Designing an antibody Fv against the toxin CcdB

This site on CcdB, a toxin from Alphaproteobacteria, poses a problem of mixed chemistry. Its strands and loops set nonpolar side chains beside glycines with exposed backbone, and among residues of both charges. A binder must cover the greasy parts while leaving partners for the polar groups it buries. All structures and binding effects described here are computed, not measured.

Target sequence: MARFDVHRDRDGSLLLDVQTDSLPYLAIRLMVPLFAIEVAPHPLIATLNPVFQFAGGEVAMMTQYAGAVPQKVLGPVLGSLAAEACAIGRALDMLITGI

Starting Fv: VH: EVQLQESGPSLVKPSQTLSLTCSVTGDSKKRASRSWIRKFPGNKLEYMGYISYSGRTFYHPSLKSRISITRDTSKNQYYLQLNSVTTEDTATYYCARGGFDYWGQGTSVTVSS VL: DIVLTQSPATLSVTPGDSVSLSCRASQSVFRLLHWYQQKSHESPRLLIKYATELVSGIPSRFSGSGSGTDFTLSINSVETEDFGMYFCQQTVTKPTTFGGGTKLEIK

Co-folded model of the target and the binder:
């Protein structure tokens, strides 16, 4: 389990793990939903809601829907968005600090 | 019900440009990414490229100099152009939705003099 | 590019047999491996996504297993409608790639 892992949620959703790897002991992880671009709510706010390639399609990071999820209920890791770390970091910064 | 349909010429001469259209029908709520894939004789599948929701493109490196993918969002149509075709471009061409859960019926294209 | 090697190339069976089709990746694809069926004169049909998740509407005799580099599509009690080509696809890297296919044919 690592930051930037993409989990399959029990309801079929995709969840991006945005919690630092420096806090592995916490039973709760900060997760951000990834919506398929076809069903993502509009309008998307460019820096806040970056769009990534994942699993052969496009997903929007719905940063403003971030939430705490108990580790024990997370589904399997499907893959990773670690290559997008900078864009993910900017989205989180925008939500939290406005910069 | 979302359906994708490819259309265009079934025969193209070498050195010409192959132009295909993918038309999307049914109730689609949003623009989405579209991919082009082709199947060669002998059942080999090759991913060609896509156009994203925002209109950005990705092209397979082997085709990068000859391929163009564009769209007309008002018509819900997606276009493939492949320049300077050879007999090795003979294939069945498909369009597919991102995630590859919906594929068109395919259109067979032969490149021959 | 990630190479997907499918084996066997052809599998001849009698309806009612149970079969397994293999897909091996040249490097880890995690669970981003998907299985398709393509019958003659039809487009590919997605069967299994994320290595193990059966797509809605696909018969339960189909199942997928594996992660990383070794993946298996299983068909429990093959029916006559199941004959055709089967492809695996990885979606971890660009470009996405497909395996060479396994032909499932009647013995």
């Amino acid at each position: 389990m690592a930051r930037f892992d993409v989990h399959r949620d029990r309801d079929g959703s995709l969840l991006l793990d945005v919690q630092t790897d420096s806090l592995p002991y916490l039973a709760i992880r900060l997760m951000v939903p990834l919506f398929a671009i076809e069903v993502a709510p509009h309008p998307l706010i460019a820096t806040l809601n970056p769009v990534f390639q994942f699993a052969g399609g496009e997903v929007a990071m719905m940063t403003q829907y971030a939430g705490a999820v108990p580790q024990k209920v997370l589904g399997p890791v499907l893959g990773s968005l670690a290559a997008e770390a900078c864009a993910i970091g900017r989205a989180l910064d925008m939500l939290i600090t406005g910069i | 019900e979302v359906q994708l349909q490819e259309s265009g010429p079934s025969l193209v001469k070498p050195s010409q440009t192959l132009s295909l259209t993918c038309s999307v029908t049914g109730d689609s709520k949003k623009r989405a990414s579209r991919s082009w894939i082709r199947k060669f004789p002998g059942n080999k599948l090759e991913y060609m490229g896509y156009i994203s929701y925002s209109g950005r493109t990705f092209y397979h490196p082997s085709l990068k100099s000859r391929i163009s993918i564009t769209r007309d969002t008002s018509k819900n149509q997606y276009y493939l152009q492949l320049n300077s075709v050879t007999t090795e471009d003979t294939a069945t061409y498909y369009c597919a939705r991102g995630g590859f859960d919906y594929w068109g019926q395919g259109t067979s294209v032969t490149v021959s003099s | 590019d990630i190479v997907l090697t499918q084996s066997p190339a052809t599998l001849s069976v009698t309806p009612g047999d149970s079969v397994s089709l293999s897909c091996r990746a040249s490097q880890s694809v995690f669970r981003l491996l998907h299985w398709y069926q393509q019958k003659s004169h039809e487009s590919p049909r997605l069967l299994i996504k994320y290595a193990t998740e059966l797509v809605s509407g696909i018969p339960s005799r189909f199942s997928g297993s594996g992660s990383g580099t070794d993946f298996t599509l299983s068909i429990n009690s093959v029916e006559t409608e199941d004959f055709g080509m089967y492809f695996c696809q990885q979606t971890v890297t660009k470009p996405t790639t497909f395996g060479g296919g396994t032909k499932l044919e009647i013995k």

HC and LC mark the binder's heavy and light chains, each numbered sequentially. Every mutant is built on, and compared with, the current lead, which at first is the starting Fv.

1. HC A32S adds a hydroxyl to a CDR-H1 alanine that rests against target E38. The predicted hold on the target is neither tighter nor looser. Serine keeps the same contact, so there appears to be room for the hydroxyl, but the lead is unchanged.

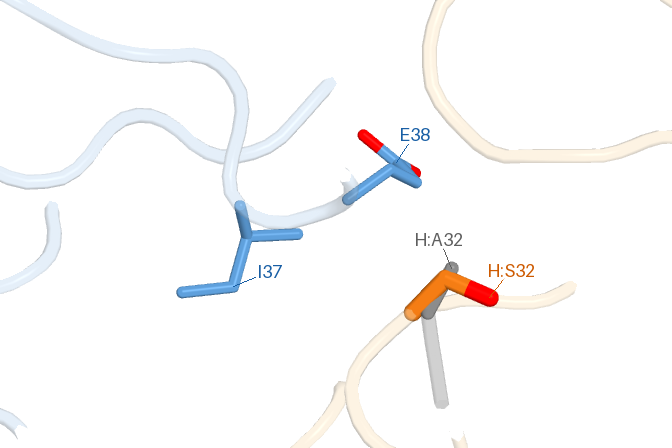
HC A32S beside target I37 and E38, with the old side chain gray, the new one orange and target residues blue. Here and below, any dashes link polar atoms that lie close in one sampled model; a bond that most other predictions lack is treated as absent in the text.

2. LC L32M + T91I alters a CDR-L1 leucine touching target F54, A55 and L78, and a CDR-L3 threonine touching target A55 and G56. The bottom line is much poorer predicted binding. The mutant has no reliable docked structure. A flexible methionine and a bulkier isoleucine may fit badly around target A55, though either could be responsible.

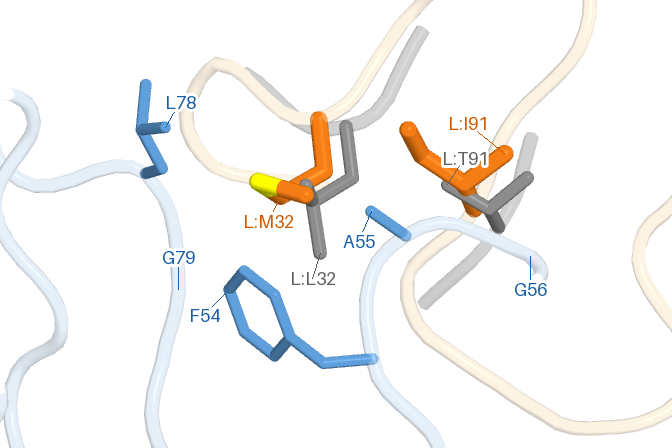
LC L32M + T91I with target F54, A55, G56, L78 and G79.

3. HC Y50V + R97N replaces a CDR-H2 tyrosine lying against target Q53 and a CDR-H3 arginine that grazes target E38. With these mutations, the modelled association deteriorates sharply, and the binder cannot be placed with confidence. Valine lacks the ring's reach, and asparagine removes a positive charge near an acid. Both are plausible costs.

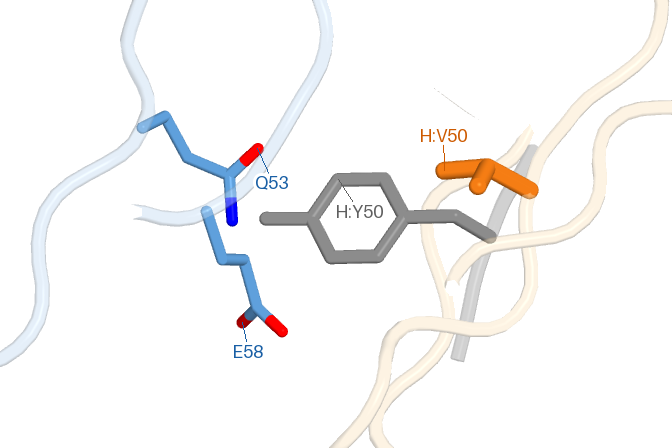
HC Y50V near target Q53 and E58.

4. HC R56G removes a CDR-H2 side chain that has no lasting target contact. In the model, this is a probable wash. Glycine makes no steady contact either, which suggests that the arginine contributes little here. It is retained by default.

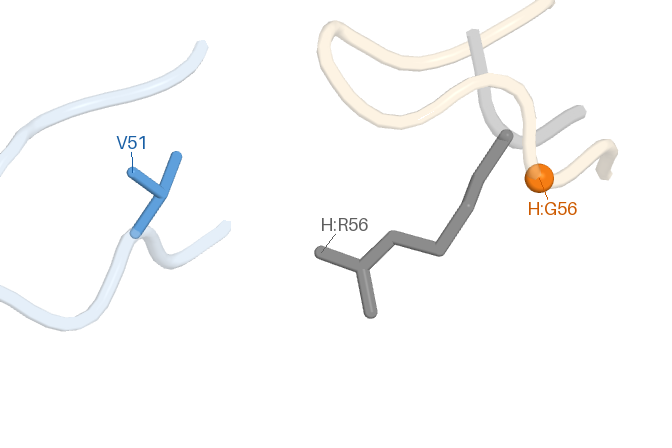
HC R56G near target V51.

5. LC F30Y + L32F changes the CDR-L1 phenylalanine on target G79 and the leucine on target F54, A55 and L78. Once both are in the sequence, expected affinity is far lower. No dependable pose emerges. A ring may crowd the leucine's space, or the added hydroxyl may lack a partner; the pair does not tell us which.

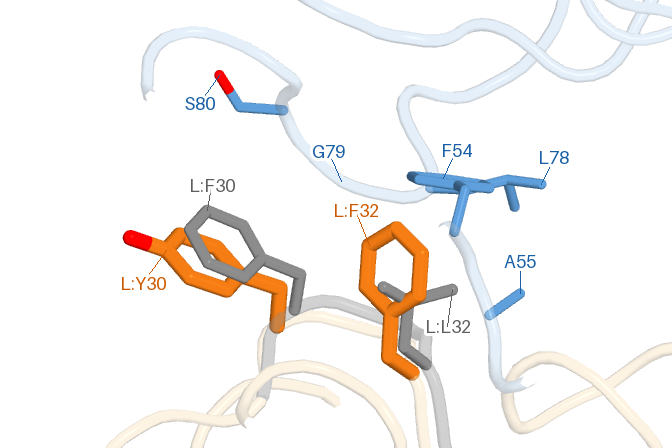
LC F30Y + L32F laid onto the earlier design's pose, with target F54, A55, L78, G79 and S80.

6. HC S33T adds a methyl group to a CDR-H1 serine that touches target E58. The computed grip stays about the same. Threonine keeps the contact and hydrogen-bonds to E58 through both backbone and side chain. New bonds need not be a net gain, perhaps because the carboxylate gives up water to form them. Serine stays.

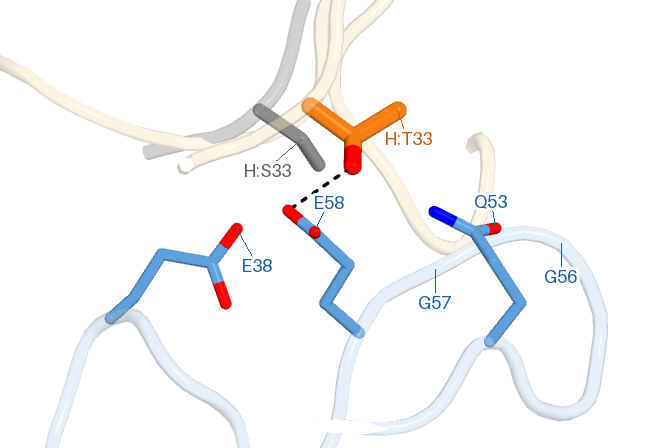
HC S33T with target E38, Q53, G56, G57 and E58.

7. LC F30M swaps the ring lying on target G79 for a flexible thioether chain. The prediction is greatly improved binding, and this mutant becomes the current lead. Methionine touches the same glycine, so the contacts alone do not explain the gain. It may settle against the bare strand backbone more easily than a rigid ring does.

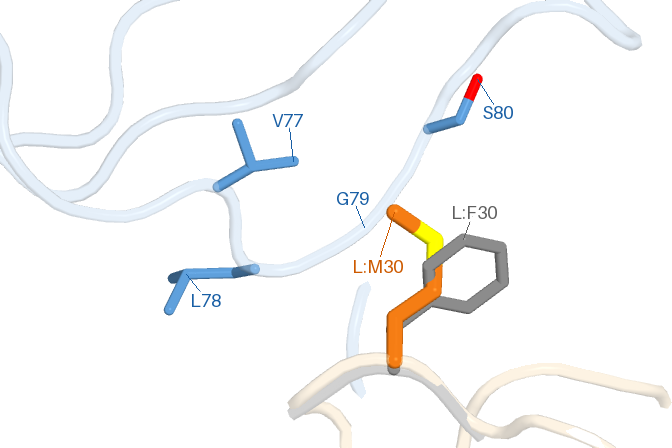
LC F30M with target V77, L78, G79 and S80.

8. HC A32N puts an amide in place of the methyl group against target E38. The modelled association seems to hold. Asparagine only brushes target I37 and E38, suggesting a position that tolerates modest polar groups without depending on them. The mutation is not kept.

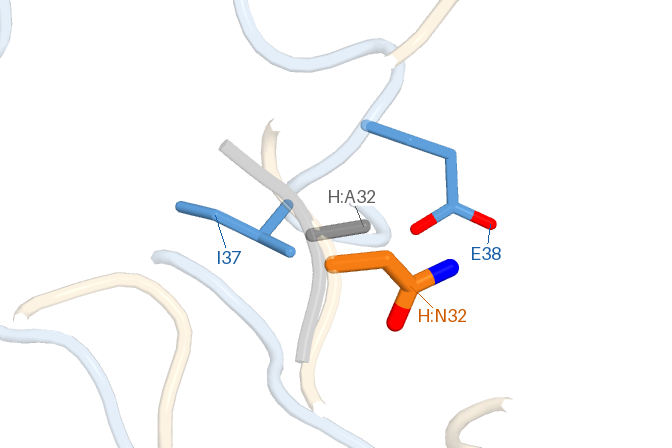
HC A32N beside target I37 and E38.

9. HC S52N + LC Y50W enlarges a CDR-H2 serine that skims target E58 and a CDR-L2 tyrosine that meets target R8, A55 and L78. The calculation points to a large impairment. Tryptophan keeps the tyrosine's partners, and asparagine packs against and hydrogen-bonds to E58, but the backbone of HC Y53 loses its own bond to that glutamate. Asparagine may displace a better interaction, or the indole may be too bulky.

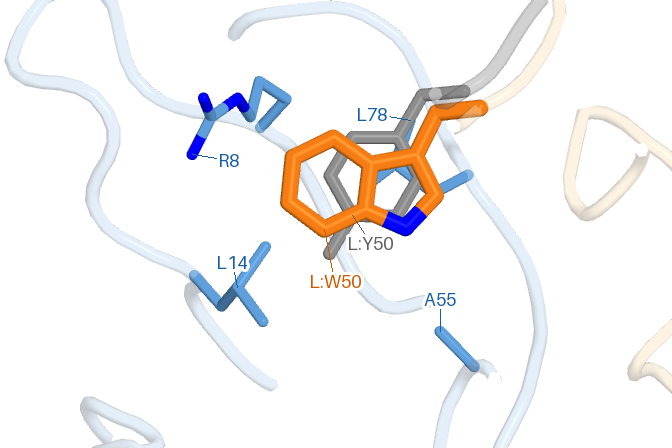
LC Y50W with target R8, L14, A55 and L78.

10. LC V29A + E53K trims a CDR-L1 valine in faint contact with target L78 and reverses the charge of a CDR-L2 glutamate salt-bridged to target R8. Affinity is predicted to be lower. Alanine has no steady contact, while lysine lies against R8, positive beside positive. LC K49 is no longer close to R8. The lost salt bridge is the likelier cause, although the valine may matter too.

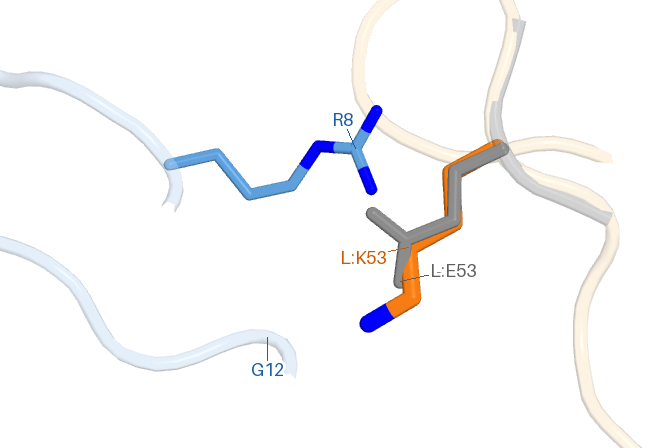
LC E53K near target R8 and G12.

11. LC E53M, on its own, replaces the acidic partner of target R8 with a neutral chain. The predicted hold is much looser. Methionine touches R8 but cannot pair with its charge, and the interface shifts. HC G99 loses its backbone bond to target G56, LC L32 leaves target G79, and LC K49 moves away from R8. New contacts with target L14, E38 and V77 evidently do not compensate. Both mutants at this position suggest that the salt bridge matters, though the contacts leave unclear why this one fares worse than the charge reversal.

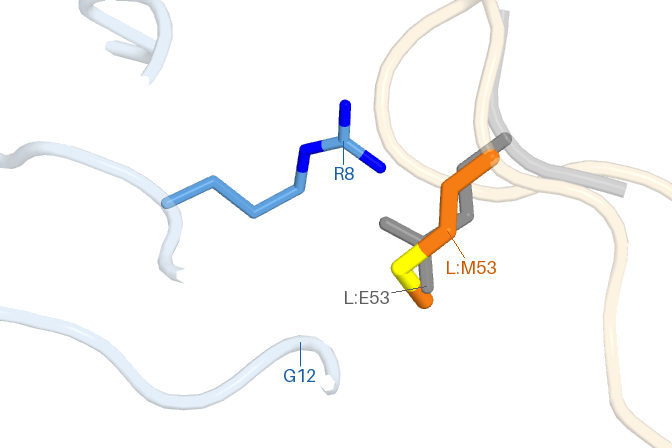
LC E53M near target R8 and G12.

12. HC A32S returns, now alongside LC M30, at the alanine touching target E38. Computed binding is essentially unaffected. This time serine hydrogen-bonds to E38, while HC K29 loses its contact with that residue. The two effects may cancel, and the lead keeps alanine.

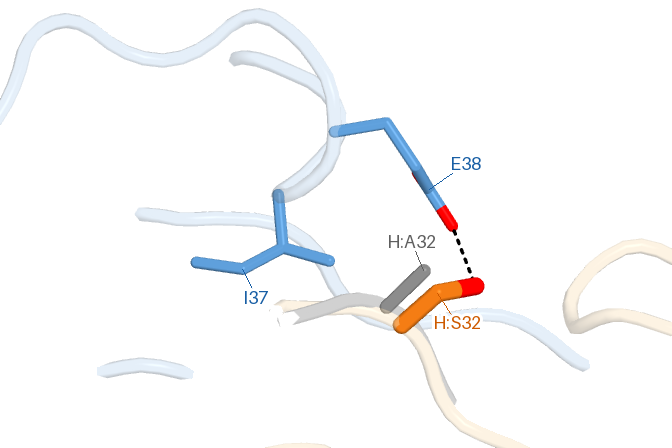
HC A32S beside target I37 and E38.

13. HC G99Y + LC V92S changes a CDR-H3 glycine, bonded backbone to backbone with target G56, and a CDR-L3 valine with no steady target contact. The modelled association improves, and the pair enters the current lead. Tyrosine preserves the backbone bond, covers target A55 and G57, and hydrogen-bonds to the backbone of target E58. Small target residues plausibly leave room for a ring with a polar tip. The serine stays out of contact, so tyrosine is the likelier contributor, though it is not tested alone.

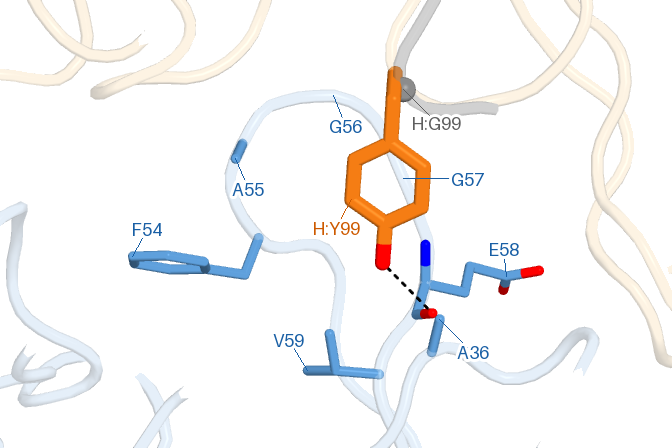
HC G99Y with target A36, F54, A55, G56, G57, E58 and V59.

14. HC A32S + G98A combines the substitution at target E38 with a methyl group on a CDR-H3 glycine that grazes target G56 and G57. The model indicates a probable improvement, and both mutations are carried forward. Serine hydrogen-bonds to E38, alanine lightly touches E38, G56 and G57, and HC Y99 now also packs against G56. Alanine may restrain the loop and seat the tyrosine better. A32S alone was neutral in earlier leads, which points to G98A or the combination without separating them.

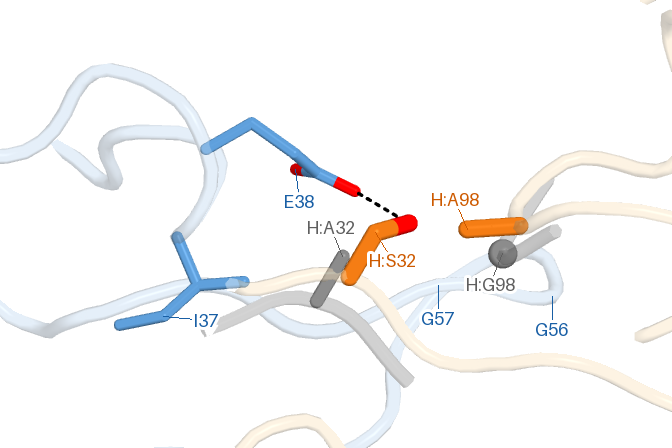
HC A32S + G98A with target I37, E38, G56 and G57.

15. HC Y53W enlarges a CDR-H2 ring that contacts target I37, V51 and E58, at a position whose backbone hydrogen-bonds to E58. Expected affinity is about unchanged. Tryptophan reproduces all these interactions, so its extra surface apparently finds nothing more to cover. Tyrosine remains.

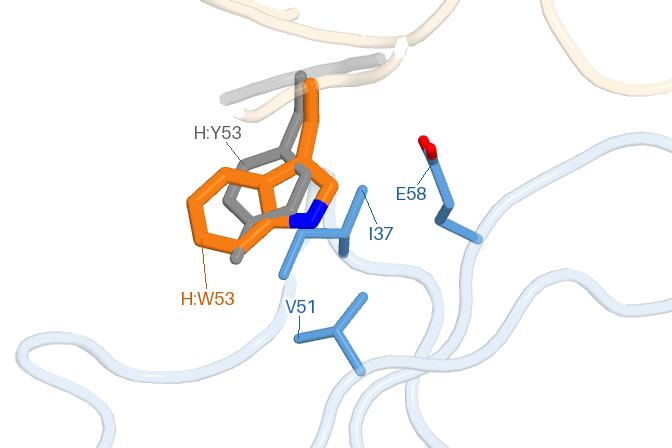
HC Y53W with target I37, V51 and E58.

16. LC K49R exchanges one base for another at a framework position near the positive target R8. The predicted hold neither tightens nor loosens. Arginine leaves like charges just as close, so any repulsion presumably persists. The lead keeps lysine.

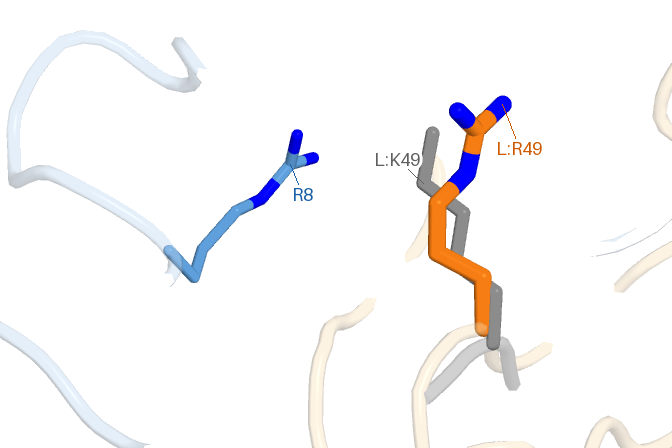
LC K49R near target R8.

17. HC F100L + LC L32F removes the CDR-H3 ring on target G56 and puts a ring in place of the leucine touching target F54, A55, L78 and G79. Predicted binding is far poorer, and the complex has no trustworthy pose. Every mutant that replaces LC L32 ends this way, hinting at a close fit to leucine. Each also carries a second mutation, however, and here the loss of HC F100 could be the cause.

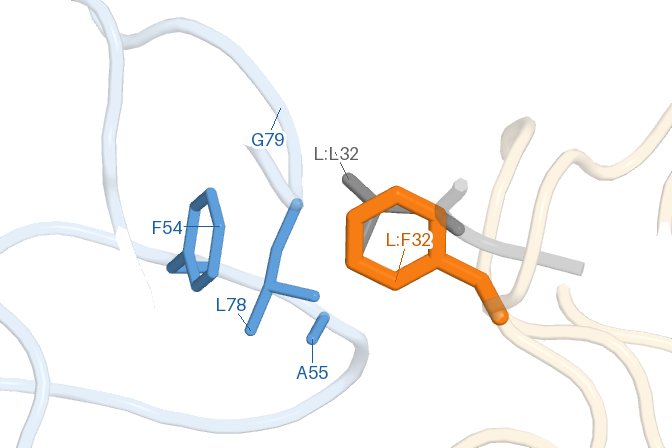
LC L32F with target F54, A55, L78 and G79.

The best design overall is mutant 14, which carries HC A32S + G98A + G99Y and LC F30M + V92S. Its modelled interface is confident, and it is predicted to bind far better than the starting Fv.

Final Fv: VH: EVQLQESGPSLVKPSQTLSLTCSVTGDSKKRSSRSWIRKFPGNKLEYMGYISYSGRTFYHPSLKSRISITRDTSKNQYYLQLNSVTTEDTATYYCARAYFDYWGQGTSVTVSS VL: DIVLTQSPATLSVTPGDSVSLSCRASQSVMRLLHWYQQKSHESPRLLIKYATELVSGIPSRFSGSGSGTDFTLSINSVETEDFGMYFCQQTSTKPTTFGGGTKLEIK

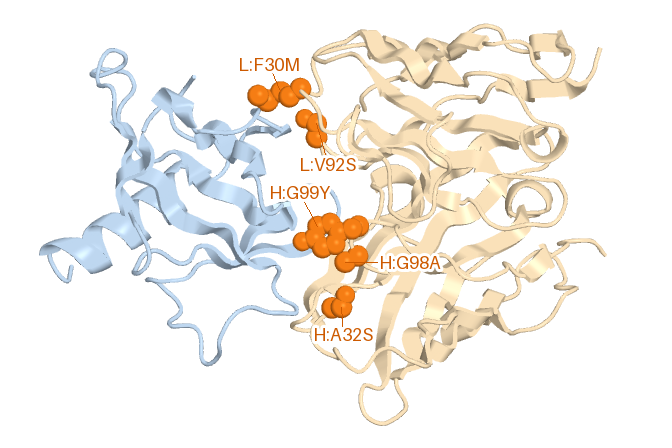
The final complex, with the target pale blue, the binder pale orange and side chains that differ from the start as orange spheres.

What, then, does this target want? The predictions favor nonpolar cover over target F54, A55, L78 and G79, with methionine at LC 30, the clearest single gain, and leucine retained at LC 32. They favor an acid at LC 53, opposite target R8. Along target A55 to E58, they favor tyrosine at HC 99 with its backbone bond to G56 intact, accompanied by alanine at HC 98 and serine at HC 32. Either tyrosine or tryptophan at HC 53 serves for target I37 and V51. The final model also keeps HC Y50 on target Q53, HC F100 and LC T91 on G56, LC Y50 on R8 and L78, and the backbone bond from LC R31 to L78.

The predictions argue against a neutral or positive replacement for LC E53. Less certainly, because the evidence comes from paired mutations, they argue against reshaping LC L32 and T91, shrinking HC Y50 or F100, and enlarging HC S52 or LC Y50. Extra hydrogen bonds to target E38 or E58 bring no predicted gain by themselves.